# Variants of a minibinder against a Sphingomonas cytoplasmic protein

The starting design was an 88-residue minibinder that lay with its first two helices against a largely helical face of a cytoplasmic protein from Sphingomonas. All structures and binding effects were computed, not measured, and may be mistaken.

Target sequence: MDDAPRSWTVATLADALGTGEHTQELSVERIEQAEPVLKLTMHHFGDLAIFASVAGEQIVVSSLLWPVDEQADQHAFNRFLLKTQKLVPLSNFAIAEVGGREYYELVGELSVESSLRTVLIELRVLAQNAIEAASELRTEFAA

Starting design: SITLSEALHELVVALSKQSEEVQYEGRRMLMKTTDKFDRKHGHDDEAAMQQFLRDLMDVIEAIRANPNLTLEEVRALLEELEEKVEAQ

In silico complex, binder last:
């Protein structure tokens, strides 16, 4: 039977997402480091960057939000995020360290056997969640 | 009594039967309203939390009663909840 799940790699994801029918929606750039990573630019979401990698059985997608040190009441806010994460579809809030500074990020995980259609849904949902989080949650900590 | 975790789960399930745009809007607005509640009352106001959860359950039941909510209708439900949080 030819219905076996596809097992994605960074290389095969780059090829599939870089196919002409998707290029109006997103751009793909391979970042060749010790571990390969894709930078995906989501054109319909203000050119938001999403980074994609493969770790064992998972595709991991991530978008950086804003620095933790700009948040006035981090303890309360972090607790709020943990308590309400189930409201955020197909995404989780996390904290990542980039260049010695901590940032809030949104993370998604998919099986490497997911269809391309499922991968595209995840990317769009993550991008929408990132835009909404930056718009709705960040500005309440300016004081 | 019901916990916040239980109510959020019931909301997600109730919204899952609606259109994708209604699901997103309902989740987004509830997250924003819950943030406002937490800032106003903190973690230790059990009476305020129980009132918030009763009001939220009313919203959940309204969503269950109408499987074909429009975007405007889900906004109205969540705006009413937000007004109750602000009044409390």
């Amino acid at each position: 039977m030819d219905d076996a799940p596809r097992s994605w790699t960074v290389a095969t994801l780059a090829d599939a997402l870089g196919t002409g029918e998707h290029t109006q929606e997103l751009s793909v750039e391979r970042i060749e480091q010790a571990e390969p990573v894709l930078k995906l630019t989501m054109h319909h979401f203000g050119d938001l960057a999403i980074f994609a990698s493969v770790a064992g059985e998972q595709i991991v997608v991530s978008s950086l939000l804003w620095p933790v040190d700009e948040q006035a009441d981090q303890h309360a806010f972090n607790r709020f995020l943990l308590k309400t994460q189930k409201l955020v579809p197909l995404s989780n809030f996390a904290i990542a360290e980039v260049g010695g500074r901590e940032y809030y990020e949104l993370v998604g995980e998919l099986s490497v056997e997911s269809s391309l259609r499922t991968v595209l849904i995840e990317l769009r949902v993550l991008a929408q969640n990132a835009i909404e989080a930056a718009s709705e949650l960040r500005t309440e900590f300016a004081a | 009594s019901i916990t916040l975790s239980e109510a959020l789960h019931e909301l997600v399930v109730a919204l899952s039967k609606q259109s994708e745009e209604v699901q997103y809007e309902g989740r987004r607005m509830l997250m924003k309203t819950t943030d406002k509640f937490d800032r106003k009352h903190g973690h230790d106001d059990e009476a305020a939390m129980q009132q918030f959860l009763r009001d939220l359950m009313d919203v959940i039941e309204a969503i269950r009663a109408n499987p074909n909510l429009t975007l405007e209708e889900v906004r109205a439900l969540l705006e009413e909840l937000e007004e109750k949080v602000e009044a409390q």

On binder helix 1, S5 hydrogen-bonded to target K86, and L8 rested against target T84, K86 and L87. Helix 2 brought R27 and L30 to target L87, and M31, T34 and D35 to target F80, with M31 also reaching V88, F93 and L137. Binder R28 and K32 formed salt bridges with target E136, while binder Y24 lay against target P89 and V125.

Each variant was built on and compared with the best design so far, termed the reference.

## 1. H9F/D35W

H9F/D35W was predicted to improve binding and became the reference. On helix 1, F9 packed against target K86, which histidine had only grazed. On helix 2, D35 had contacted just target F80, whereas W35 spread across A76, F77, F80 and L137 and hydrogen-bonded to T139. An indole plausibly suited this nonpolar patch better than a carboxylate, although the two edits were not separated.

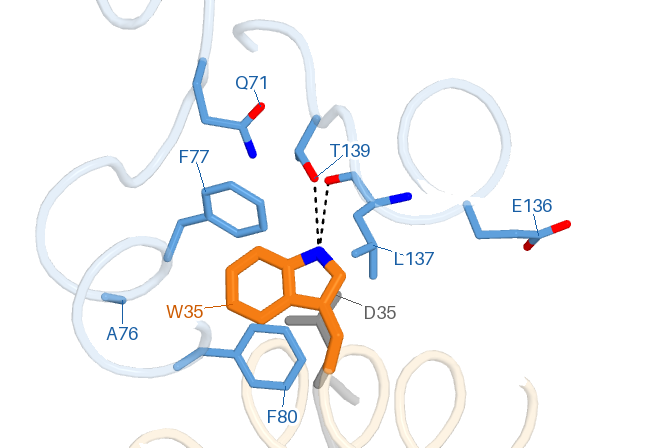
D35W near target F77, F80, L137 and T139, with the old side chain in gray, the new one in orange and target residues in blue. Throughout, dashed lines are the polar contacts of just the one model drawn; the discussion ignores those that don't recur across predictions.

## 2. F9I

With F9I, predicted affinity decreased, so F9 was kept. Isoleucine still touched target K86, but binder W35 and R39 lost their interactions with target T139. A flat ring may have covered the lysine's aliphatic stem better than a branched side chain, though the local contacts did not explain the difference.

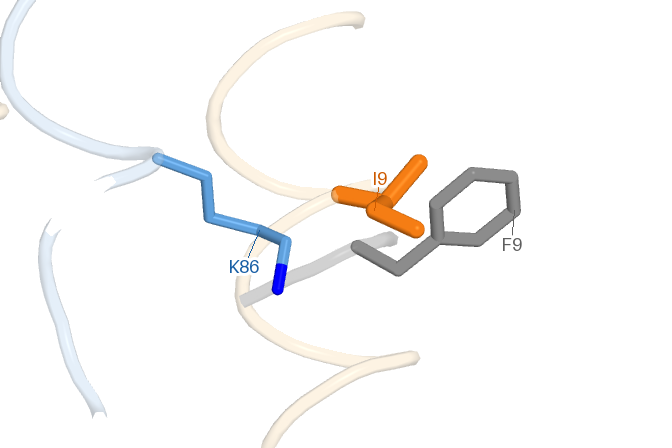
F9I beside target K86.

## 3. M31R/W35A

M31R/W35A was predicted to be deleterious and was dropped. R31 formed a salt bridge with target E132 but gave up methionine's contacts with F80 and F93. A35 touched target F80, E140 and F141, losing A76, F77, L137 and the bond to T139. Reduced nonpolar packing at either position may have outweighed the new polar interactions, which included hydrogen bonds from binder Y24 to target Q128 and E132.

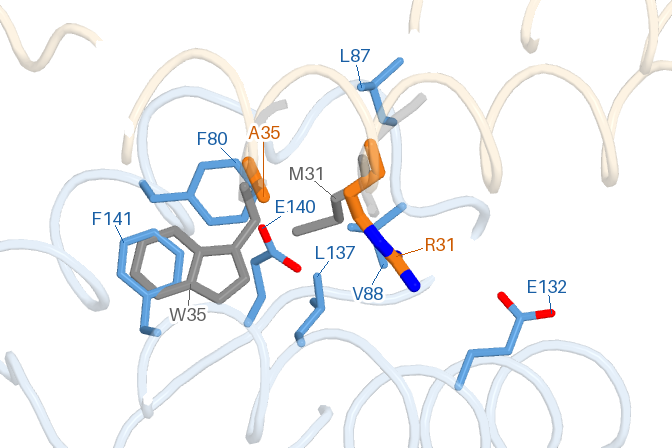
M31R/W35A among target F80, L87, E132, L137 and F141.

## 4. L11F/H43D

Predicted affinity was higher for L11F/H43D, and both edits were carried forward. F11 on helix 1 settled against target L87, which leucine had scarcely reached. In a binder loop, H43 had made no stable contact in the reference, whereas D43 formed salt bridges with target R79 and K83. Fuller packing, charge complementarity or both could account for the gain.

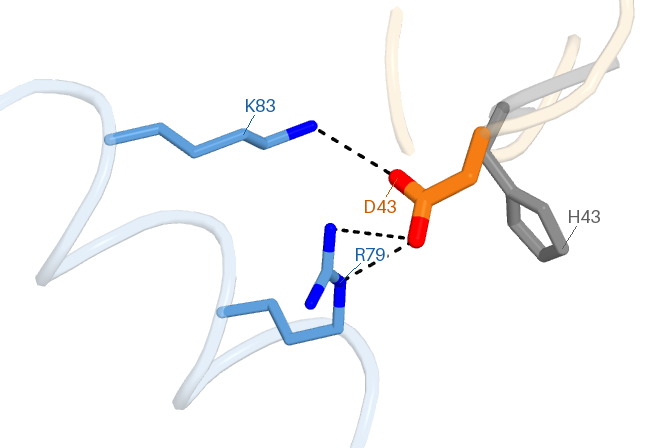
H43D with target R79 and K83.

## 5. F9H/W35A

F9H/W35A was predicted to be roughly neutral, leaving the reference unchanged. H9 only brushed target K86. A35 contacted target F80 and E140 in place of tryptophan's broad footprint, and binder D38 gained contact with F80. These changes did not readily explain the tolerance, which cautioned against treating either aromatic residue as indispensable.

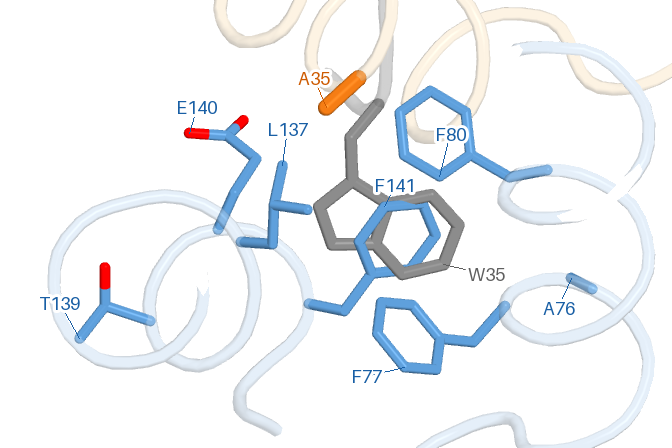
W35A near target F77, F80, L137, T139 and E140.

## 6. M31V/T34M

The helix 2 pair M31V/T34M was predicted to impair binding and was not retained. V31 kept target L87 and L137 but no longer reached F80 or V88. M34 added target T84 to the existing F80 contact, while binder W35 lost target A76. Valine's shorter reach and lower helix propensity offered one explanation, but a cost from M34 could not be excluded.

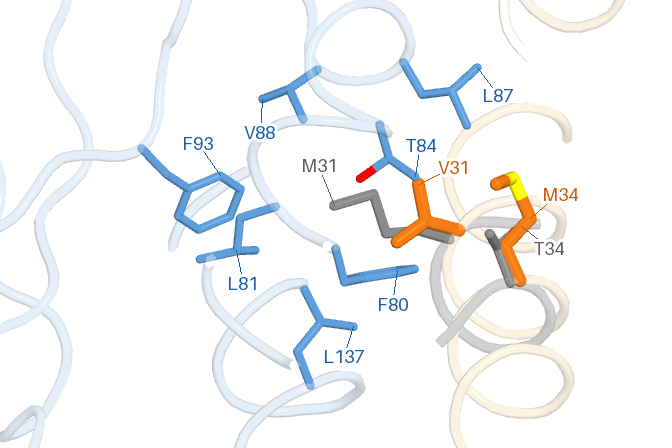
M31V/T34M among target F80, T84, L87, V88 and L137.

## 7. D38F

D38F was predicted to be beneficial and entered the reference. On helix 2, D38 had formed a salt bridge with target K83; F38 instead packed against both F80 and K83. Binder L4 also gained contact with target K83, and binder D43 added packing against target R79 and K83. This single edit suggested that covering the ring and the lysine stem was worth more than the ion pair, perhaps because D43 already balanced that charge.

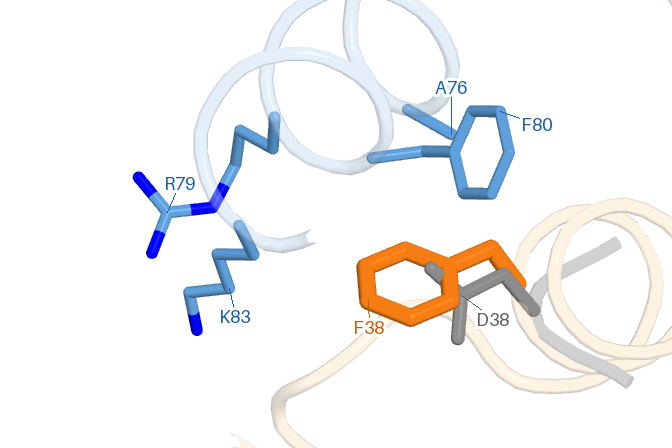
D38F beside target A76, R79, F80 and K83.

## 8. R28N/W35N

For R28N/W35N, predicted affinity was lower, and the reference stood. N28 still touched target E132 but lacked arginine's salt bridge to E136. N35 contacted target F80, L137 and F141, without tryptophan's hydrogen bonds or its reach to D73, A76 and F77. Binder R39 also lost its salt bridge with target D73. Either shortened side chain could have been responsible.

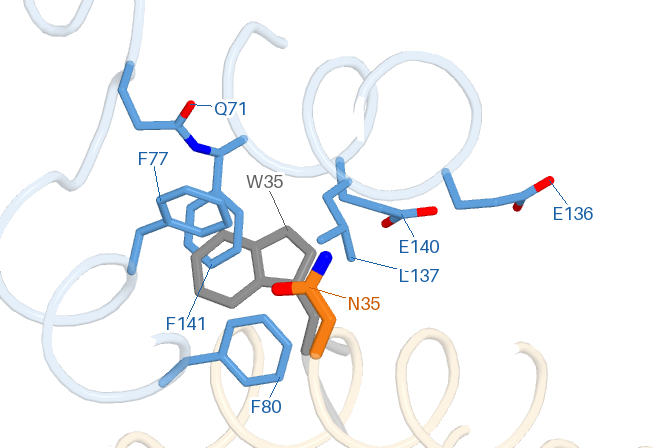
W35N near target F77, F80, L137 and F141.

## 9. L4E

L4E was predicted to be strongly deleterious and was discarded. Like leucine, E4 on helix 1 lay against target K83, and it added a salt bridge there. Elsewhere, binder Y24 lost its hydrogen bonds to target Q128 and E132. The ion pair may not have repaid the cost of partly burying a carboxylate, although the link to the Y24 changes was unclear.

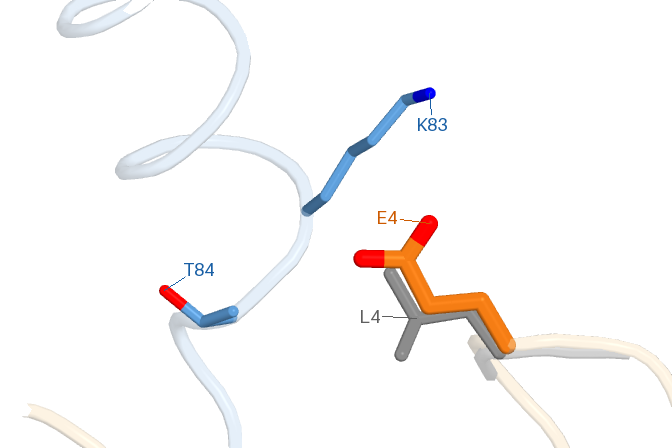
L4E with target K83 and T84.

## 10. M31W/F38E

Predicted affinity decreased sharply with M31W/F38E, and neither edit was kept. W31 retained methionine's contacts with target F80, L87 and V88 and added F93, E132, A133 and L137. E38 still touched target F80 but exchanged packing on K83 for a salt bridge. The indole may have crowded its site, or the carboxylate may have been poorly accommodated beside F80; a wider footprint did not ensure a better prediction.

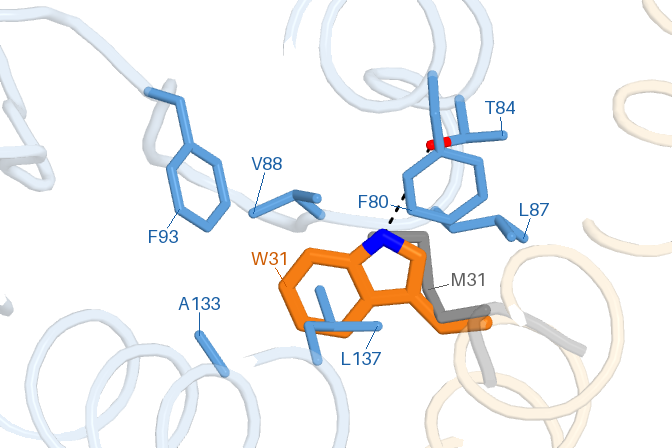
M31W among target F80, L87, V88, F93, A133 and L137.

## 11. W35M

W35M was predicted to impair binding, so tryptophan remained. Methionine kept target F80 and L137 and picked up E140 and F141, but lost D73, A76 and F77, along with the hydrogen bonds to T139 and the L137 backbone. Binder R39 also parted from target D73 and T139. In this background, hydrophobicity alone apparently could not replace the indole's shape and hydrogen-bond donor.

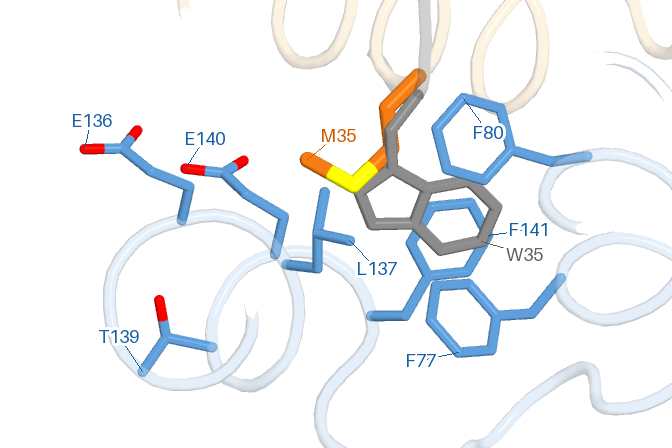
W35M near target F77, F80, L137, T139 and F141.

## 12. M31R

With M31R alone, predicted affinity was much lower, and the edit was rejected. Arginine left the nonpolar cluster of target F80, L87 and V88, instead touching L137 and pairing with E132. Binder W35 also lost its hydrogen bond to target T139. The salt bridge seemed a poor substitute for filling the hydrophobic center, consistent with variant 3.

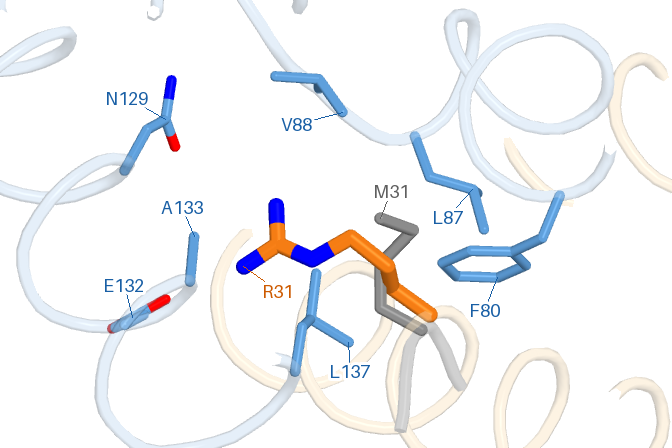
M31R among target F80, L87, V88, E132 and L137.

## 13. L4T/F38Y

L4T/F38Y was predicted to impair binding severely and was set aside. T4 lost target K83 and found no stable partner. Y38 also left K83, packing against target F77 and F80 and hydrogen-bonding to the F77 backbone. The binder shifted, and its S5, F9 and F11 lost contacts with target K86 or L87. Either the smaller residue at position 4 or the added hydroxyl at 38 may have encouraged this loosening of helix 1 from the target.

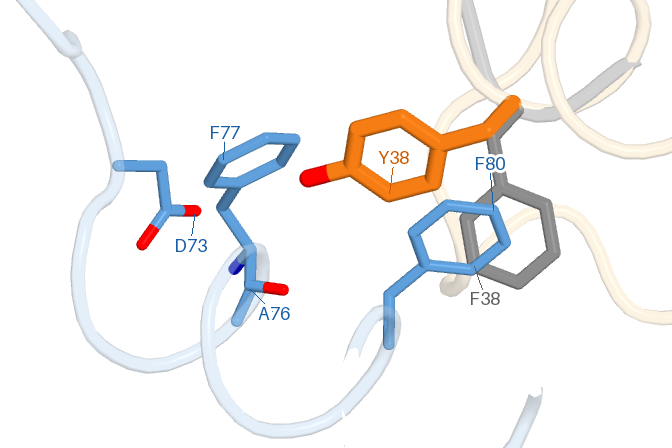
F38Y with target D73, A76, F77 and F80, the old binder superposed on the new pose.

## 14. W35A/F38M

W35A/F38M was predicted to be deleterious and was not carried forward. M38 preserved the contacts with target F80 and K83. A35 touched target F80, E140 and F141 but lacked tryptophan's wider packing and hydrogen bonds. That was the more visible loss, yet W35A had been tolerated in variant 5, so removal of the ring at 38 may also have mattered.

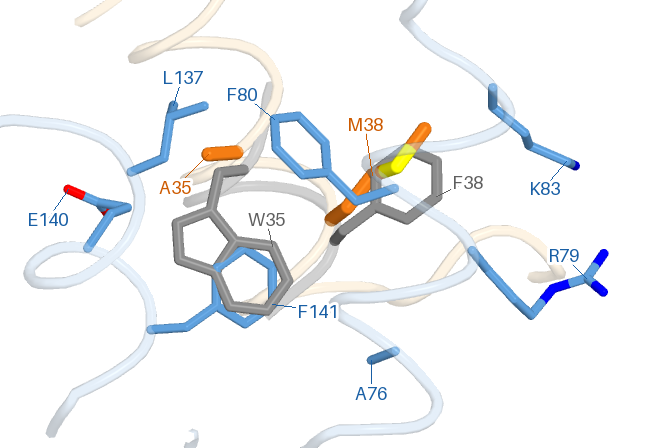
W35A/F38M near target F80, K83, L137, E140 and F141.

## 15. R28S/R39S

Predicted affinity decreased for R28S/R39S, and both helix 2 arginines were retained. S28 hydrogen-bonded to target E132 but lost the salt bridge to E136. S39 made no lasting contact, whereas R39 had paired with target D73 and touched T139. Binder Y24 also lost its hydrogen bonds to the target. Long, basic side chains probably suited these acidic flanks, though their separate contributions were unresolved.

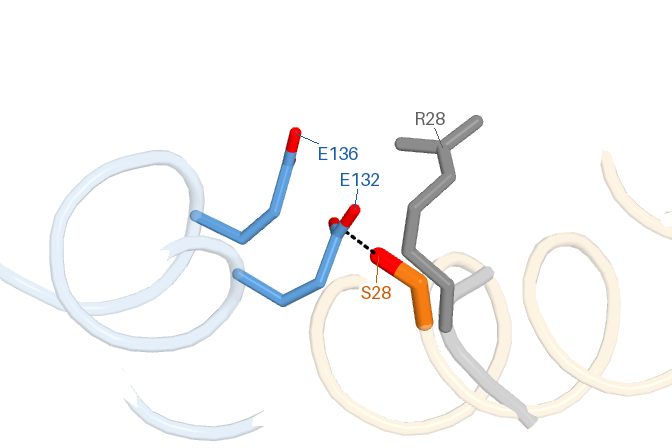
R28S beside target E132 and E136.

## 16. V12L

V12L left predicted affinity essentially unchanged and was not adopted. L12 on helix 1 packed against target K86 and L87, which valine had only skimmed, and binder L8 gained K86. However, binder L4, F9 and F11 lost their respective contacts with target K83, K86 and L87, suggesting that packing had merely been redistributed.

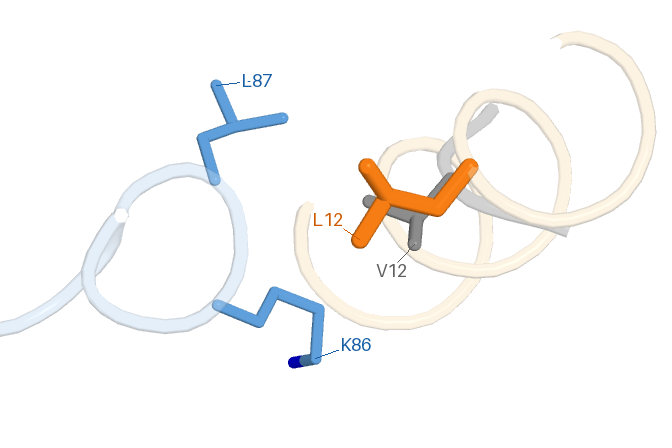
V12L with target K86 and L87.

## Final design and target preferences

The best design was variant 7, which carried H9F/L11F/D35W/D38F/H43D. Its predicted affinity was far higher than that of the start, and its interface was modelled with confidence.

Final design: SITLSEALFEFVVALSKQSEEVQYEGRRMLMKTTWKFFRKHGDDDEAAMQQFLRDLMDVIEAIRANPNLTLEEVRALLEELEEKVEAQ

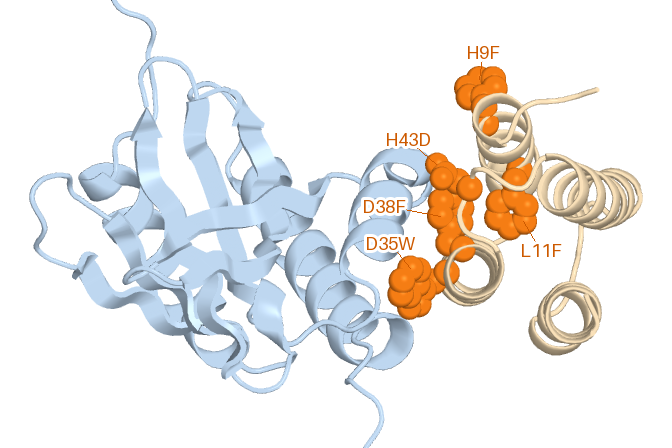
The final complex, with the target in pale blue, the binder in pale orange and side chains that differ from the start as orange spheres.

The predictions favored a nonpolar helix 2 surface around target F80. This meant a flexible methionine at binder position 31, a phenylalanine at 38 that also covered target K83, and a tryptophan at 35 that combined packing with hydrogen bonding, although its value depended on the background. On helix 1, they favored leucine at 4 against target K83, with binder S5, L8, F9 and F11 along target T84, K86 and L87.

Complementary charges were favored at the margins, on the evidence of paired edits: binder D43 by target R79 and K83, and binder R28 and R39 by target E136 and D73, respectively. The predictions disfavored replacing nonpolar side chains with charged ones at binder positions 4, 31 and 38, even where a salt bridge could form.